User: The target is a nucleotidyltransferase domain-containing protein from Methanomicrobiales: MTDSALSRIIDVVVRTLDPDTIILFGSRARGDAREDSDFDICVLKDGITKRRPLARKLYRALYGVGAPVELIVETPGVFVKNKDNPHLIYRDIARYGKVVYEKPHTG

The starting nanobody, numbered sequentially along its chain, is: QWQLVESGGGLVQAGGSLRLSCTASGFVSSLSTTGWYRQTAGNEREWVAFILDDGSTFYADSVKGRFTISRDNAKNTVYLQMNSLKPEDTAVYYCAALTKDSFRFSWGQGTPVTVSS

Predicted structure:
């Protein structure tokens, strides 16, 4: 895995949205990615009312990061409610994803 | 319950080096993501570096090329080698770790680092 690209992705996402959690999933999380594979990134942020405009904002901010990125933008509440649903991607993210950032919390 | 214990902080002149250590003690399942955050006075805690269970490493732009994170899984210990230190690196450094059963970091108590000019 190329640590430089993922580091830039984390920095951009954190600066752009101040997310609660960033989860790497897909082939790079499973360890079967090729060098040219997309980075599959799930971004959790509380208080989202419209997911698609935030995803577009992130895609714009990721311009020039040097790697293809596929985004899922969601709230922690919806993620937690659906993480055991076998018909939704959230189960695969919860089971096989790797957390690569969490916003610091008090306590 | 398990806990994280940091060590290695202190006072150092600009251009110097320090090595931070963080050990998970107590009953702990397999560690997943581990890493370091830091907090300067009056600011929120910010990420510095992470290392995953497969050995992949990630660094904030401000520390790339100067800091190196590593992990000894047999000792449940994470290291941060800090070289070419700058006064801007002055902060309390916190170890953070997840188990594979958790989505919430556990945190150490922090180890202060002061870099004098």
């Amino acid at each position: 895995m190329t640590d430089s690209a993922l580091s830039r992705i984390i920095d951009v996402v954190v600066r752009t949205l101040d997310p609660d959690t960033i989860i790497l999933f897909g082939s790079r999380a499973r360890g079967d990615a090729r060098e040219d594979s997309d980075f599959d990134i799930c971004v959790l942020k509380d208080g989202i009312t419209k997911r698609r405009p935030l995803a577009r904002k992130l895609y714009r901010a990721l311009y020039g990061v040097g790697a293809p990125v596929e985004l899922i933008v969601e709230t922690p509440g919806v993620f937690v409610k659906n993480k055991d649903n076998p018909h939704l991607i959230y189960r695969d993210i919860a089971r096989y994803g790797k957390v690569v950032y969490e916003k610091p919390h008090t306590g | 319950q398990w806990q994280l214990v940091e060590s290695g902080g202190g006072l150092v002149q600009a251009g110097g080096s320090l090595r931070l250590s963080c050990t998970a003690s107590g009953f702990v399942s397999s560690l997943s993501t581990t890493g370091w955050y830091r907090q300067t006075a009056g600011n929120e805690r910010e990420w510095v570096a992470f290392i995953l269970d497969d050995g992949s490493t990630f660094y904030a732009d401000s520390v790339k090329g100067r800091f190196t994170i590593s992990r000894d899984n047999a000792k449940n210990t994470v290291y941060l080698q800090m070289n070419s230190l700058k006064p801007e690196d002055t902060a309390v450094y916190y170890c953070a770790a997840l188990t594979k059963d958790s989505f919430r970091f556990s945190w150490g108590q922090g180890t202060p680092v002061t870099v004098s000019s």

All structures and effects on binding discussed here are computed predictions, not laboratory measurements.

The first round makes the substitution D54N in the binder's CDR2. What happens?

Expert: D54 forms a salt bridge with target K98. Predicted affinity falls with asparagine there, and the variant has no reliable modelled pose. Asparagine is similar in size but neutral, so the lost charge is the likely cause. The starting design remains the template, the best so far on which each round builds.

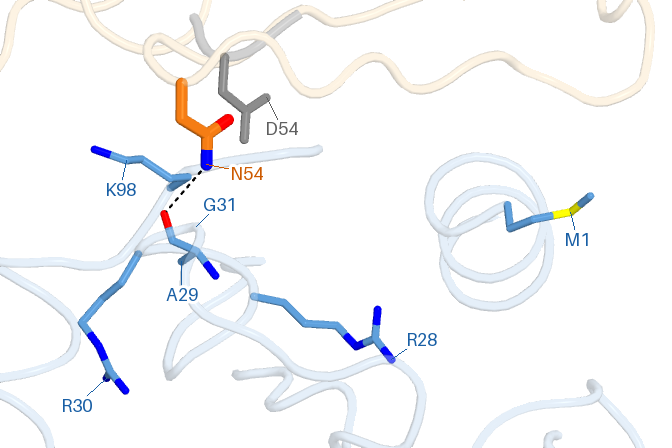
D54N is shown with target M1, R28, A29, R30, G31 and K98, with the old side chain gray, the new one orange and target residues blue. The close-ups each come from a single predicted structure, whose polar contacts are dashed; a bond that most other predictions lack is treated as absent in the text.

User: What about Y59H, also in CDR2?

Expert: Y59 hydrogen-bonds through its backbone to target S7. Predicted affinity holds steady, so the template stays. H59 keeps that bond, plausibly because it needs no particular side chain, while binder L52 loses its contact with target V100.

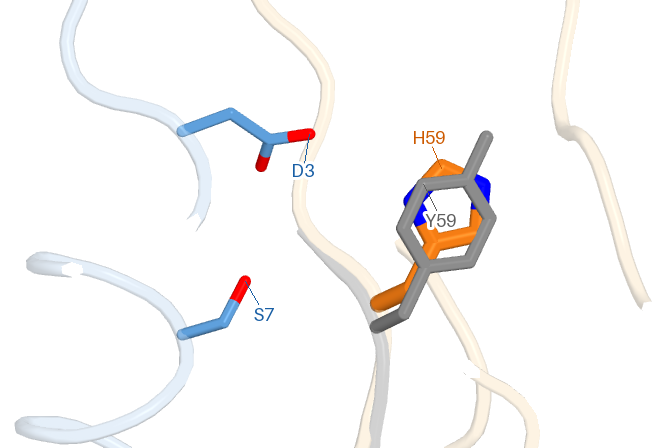
Y59H is shown beside target D3 and S7.

User: Round three combines D53F and F58L in CDR2. How does the pair fare?

Expert: D53 makes a salt bridge with target K98, and F58 rests against target D3, L6, S7 and I10. Predicted affinity falls, and both substitutions are dropped. No dependable pose emerges. Removing the charge or shrinking the hydrophobic side chain could each hurt, but their effects cannot be separated.

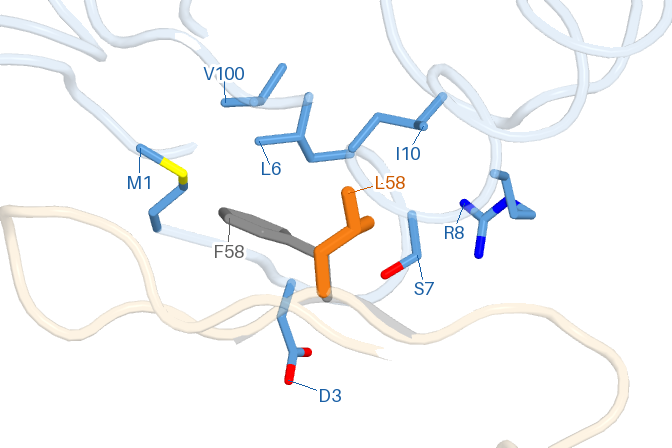
F58L is shown with target D3, L6, S7, I10 and V100, with the variant laid onto the template's pose.

User: What does S56N do?

Expert: S56, in CDR2, only grazes target M1. Predicted affinity is essentially unchanged, and serine stays. Asparagine brushes M1 just as lightly, apparently adding nothing useful.

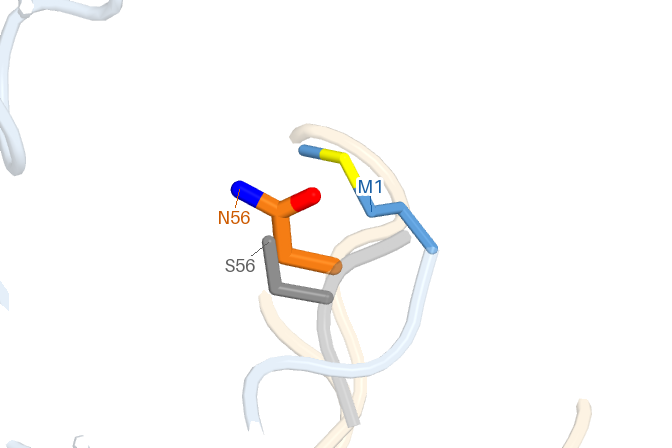
S56N is shown next to target M1.

User: And F103M, in CDR3?

Expert: F103 lies against target A94 and V99. The substitution leaves predicted affinity about level and is not kept. Methionine touches target I23 instead, and binder W47 stops packing against target D11. One hydrophobic contact seems to stand in for another.

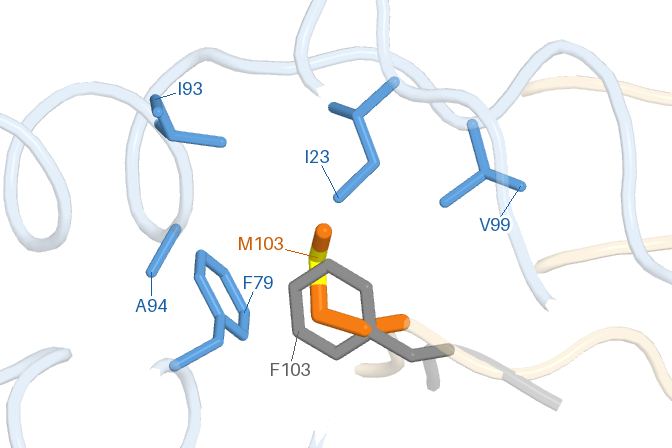
F103M is shown among target I23, F79, I93, A94 and V99.

User: Round six tries S56T. What follows?

Expert: Serine again starts with just a glancing contact to target M1. Predicted affinity rises, and S56T enters the template. Threonine skims target M1 and D3, and binder F58 gains contact with target V100. Binder E44 no longer sits near the like charge of target D18, though binder W47 loses its hydrogen bond to target D11. With so little direct contact, the branched threonine may act by steadying the loop.

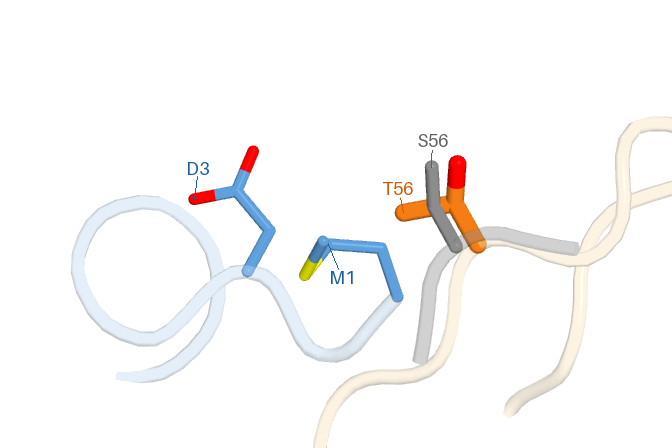
S56T is shown with target M1 and D3.

User: How does F50W in CDR2 compare?

Expert: F50 sits against V100 and Y101 on a target strand. Predicted affinity falls sharply, so phenylalanine is retained. The variant cannot be placed with confidence, but a reasonable guess is that the larger indole ring does not fit against that strand.

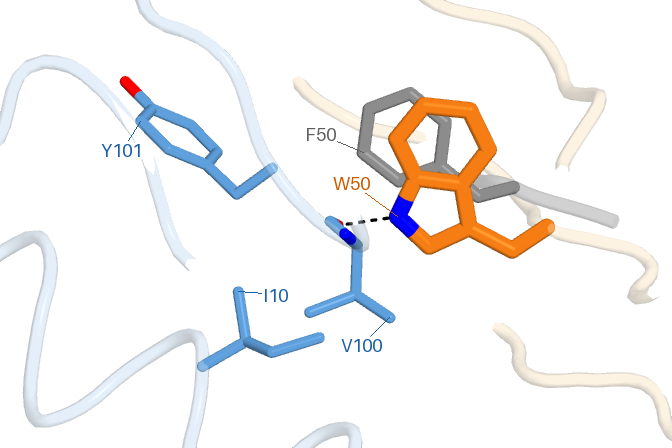
F50W is shown with target I10, V100 and Y101.

User: What about T33M in CDR1 together with D54Y?

Expert: T33 hydrogen-bonds to the backbone of target V99, while D54 pairs with target K98. There is a large fall in predicted affinity, and neither is kept. The pose is uncertain. Both substitutions replace a small polar partner with something bulkier, so either or both could be responsible.

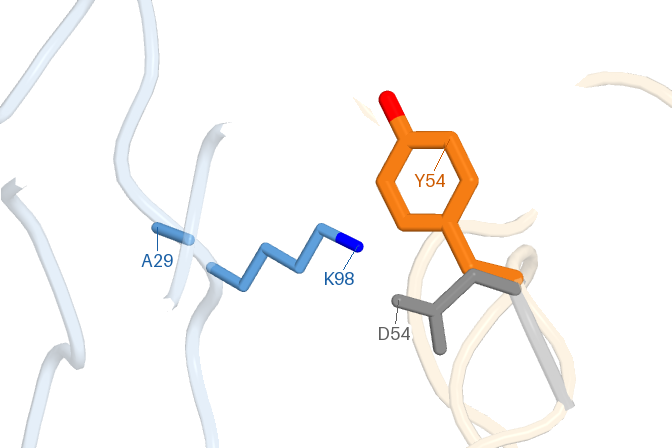
D54Y is shown near target A29 and K98, with the variant laid onto the template's pose.

User: Round nine makes K100P and S102E in CDR3. What is the result?

Expert: Neither original residue touches the target consistently. Predicted affinity stays much the same, as does the template's sequence, which takes neither substitution. The new residues also make no lasting contact, which probably explains why the shift in charge matters so little.

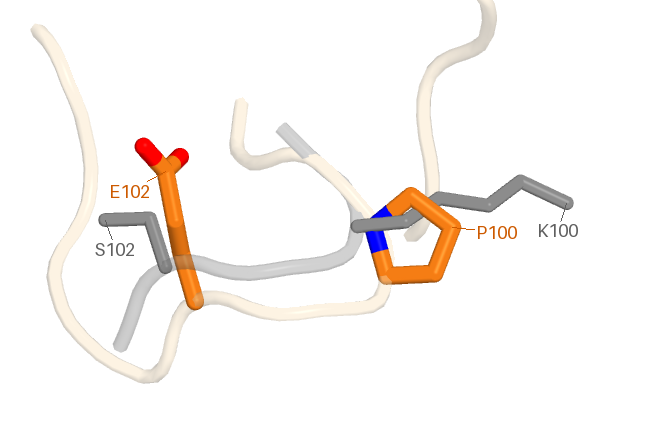
K100P and S102E are shown, with no target residue close enough to draw.

User: What happens with Y59N?

Expert: In the current template, Y59 leans on target T2 as well as making its backbone hydrogen bond to target S7. Predicted affinity rises sharply, and Y59N is carried forward. N59 keeps the S7 bond and gives up the T2 contact, so the contacts do not explain the gain. Since histidine made no difference on the earlier template, asparagine may particularly suit the local backbone shape, but that is speculation.

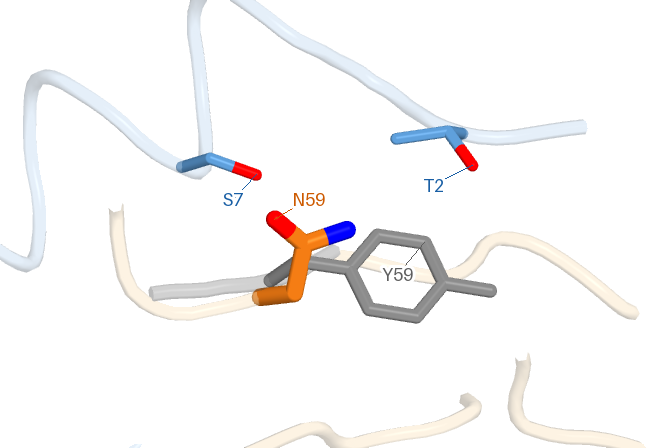
Y59N is shown beside target T2 and S7.

User: And L98Q, in CDR3?

Expert: Binder L98 packs against target V99. Predicted affinity hardly moves, so leucine stays. Glutamine preserves the packing and adds a hydrogen bond to the V99 backbone. Binder F105 gains contact with target V99 and Y101, while binder W47 loses contact with target D11. The new bond may only repay the cost of stripping water from the amide.

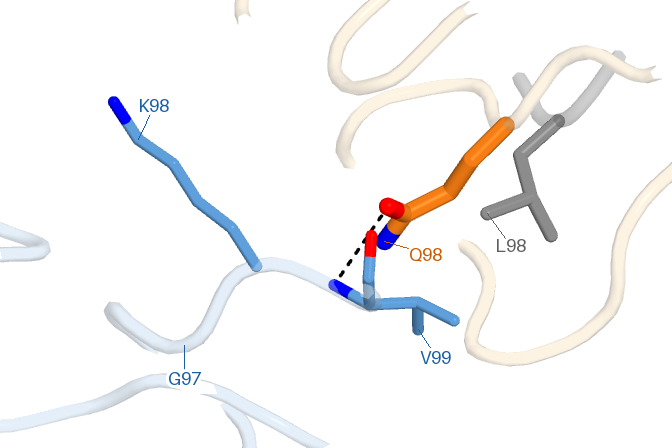
L98Q is shown with target G97, K98 and V99.

User: Round twelve is F58Y. How does it fare?

Expert: F58 now nestles between the target's helix residues L6, S7 and I10 and its strand residue V100. With tyrosine, predicted affinity rises, making this the new template. Y58 retains all that packing and hydrogen-bonds to the V100 backbone. The added hydroxyl probably supplies a polar anchor while the ring continues to fill the space.

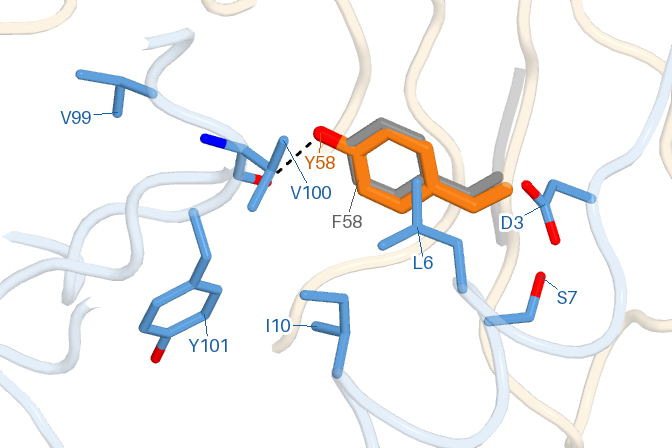
F58Y is shown among target L6, S7, I10, V99, V100 and Y101.

User: What does L98Q do on this template?

Expert: L98 still rests on target V99. Once more, predicted affinity shows no clear change, and the substitution is set aside. Q98 again packs against V99 and bonds to its backbone, while binder F103 reaches target K83 and binder F105 reaches V99. The cost of burying a polar group may again cancel the gains.

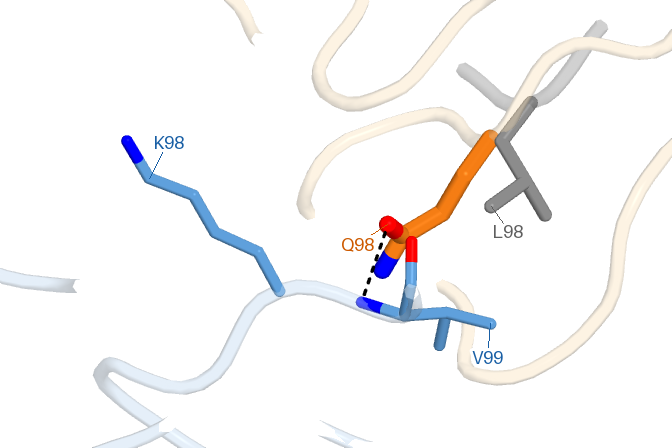
L98Q is shown beside target K98 and V99.

User: What about T34S in CDR1?

Expert: T34 has no persistent contact with the target. Predicted affinity is about the same, and the template keeps threonine. Serine makes no steady contact either, suggesting that the methyl group matters little to the interface.

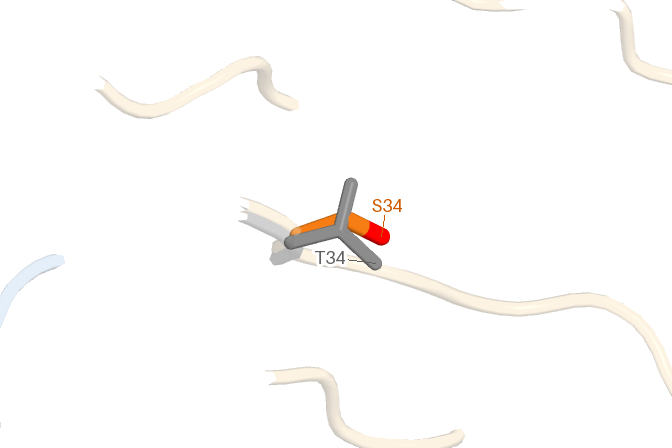
T34S is shown, with no target residue near enough to draw.

User: Round fifteen makes T56Y. What follows?

Expert: T56 lightly touches target M1 and D3. Predicted affinity falls steeply, so threonine remains. Tyrosine presses against target S4 and L6, and binder K64 gains packing and a salt bridge with target D3. Binder T57 picks up a backbone hydrogen bond to target S4 but loses its bonds to target M1 and T2. The bulky ring seems to displace the target's N-terminus, and the new contacts apparently do not compensate.

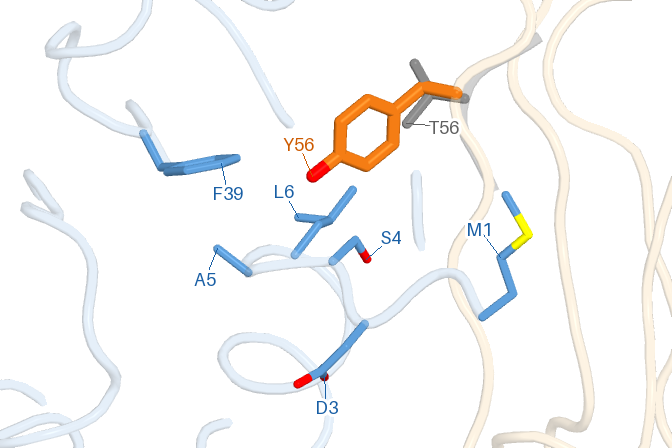
T56Y is shown with target M1, D3, S4, A5, L6 and F39.

User: And T33F?

Expert: T33 supplies a hydrogen bond to the backbone of target V99. This substitution brings a large fall in predicted affinity and is discarded. No trustworthy pose is available, but phenylalanine lacks the hydroxyl and probably crowds the strand. That would also fit the earlier pair containing T33M.

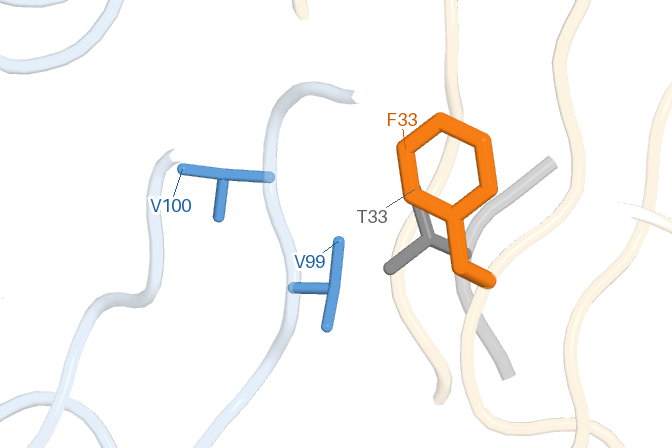
T33F is shown next to target V99 and V100.

User: What happens when S32I in CDR1 is combined with L98Q?

Expert: S32 has no stable target contact, and L98 lies against target V99. Predicted affinity rises, and both substitutions join the template. I32 packs against target K98, while Q98 touches V99 and bonds to its backbone. Binder Y37 gains contact with target Y101, and binder F105 with V99. L98Q alone made no difference on the same template, which points to I32, perhaps by covering the lysine's hydrocarbon stem. Whether it needs Q98 alongside is untested.

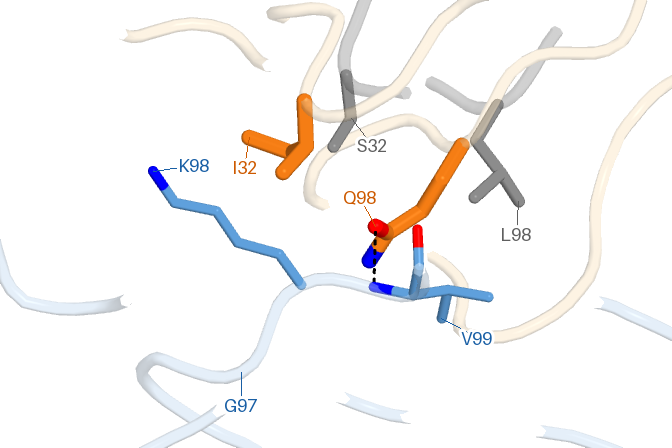
S32I and L98Q are shown with target G97, K98 and V99.

User: Which design is best overall?

Expert: The best carries S32I, S56T, F58Y, Y59N and L98Q, and its predicted affinity is far above that of the start. Its interface is modelled with confidence, and its sequence is: QWQLVESGGGLVQAGGSLRLSCTASGFVSSLITTGWYRQTAGNEREWVAFILDDGTTYNADSVKGRFTISRDNAKNTVYLQMNSLKPEDTAVYYCAAQTKDSFRFSWGQGTPVTVSS

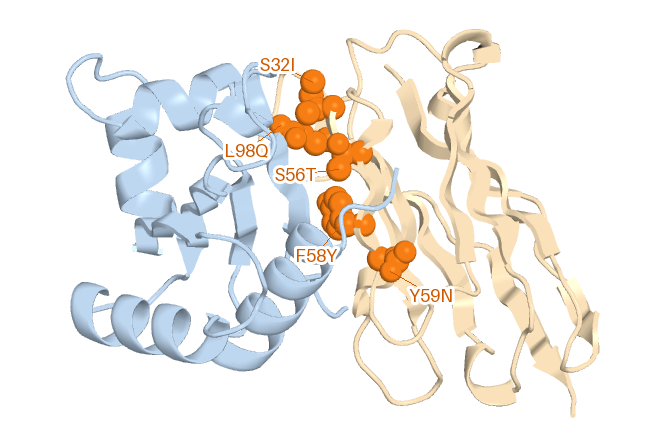
The whole final complex is shown with the target pale blue, the binder pale orange and the side chains that differ from the start as orange spheres.

User: What does this target want from a binder?

Expert: The predictions favor a binder that follows the target strand from K98 to E102 and hydrogen-bonds to its backbone. Binder T33 and Q98 do so at V99, Y58 at V100, and Y37 at E102, although glutamine at binder position 98 offers no clear gain alone. Around target K98, they favor the binder's acidic D53 and D54, with direct evidence for the charge at 54, and a hydrophobic residue such as I32.

Aromatic side chains provide much of the packing. Binder W47 and Y58 cover the target helix around I10, F105 lies along the strand, and Y37 and W107 meet target P104. Binder position 103 accepts phenylalanine or methionine, and neighboring R104 pairs with target E102. Near the target's N-terminus, the predictions favor a compact threonine at binder position 56 and asparagine at 59, with the hydrogen bonds of T57 intact.

They argue against bulky replacements at binder positions 33 and 56, tryptophan at 50, and removing the charge at 54. The substitutions tried at binder positions 34, 100 and 102, which make no steady target contact, leave predicted affinity about where it is.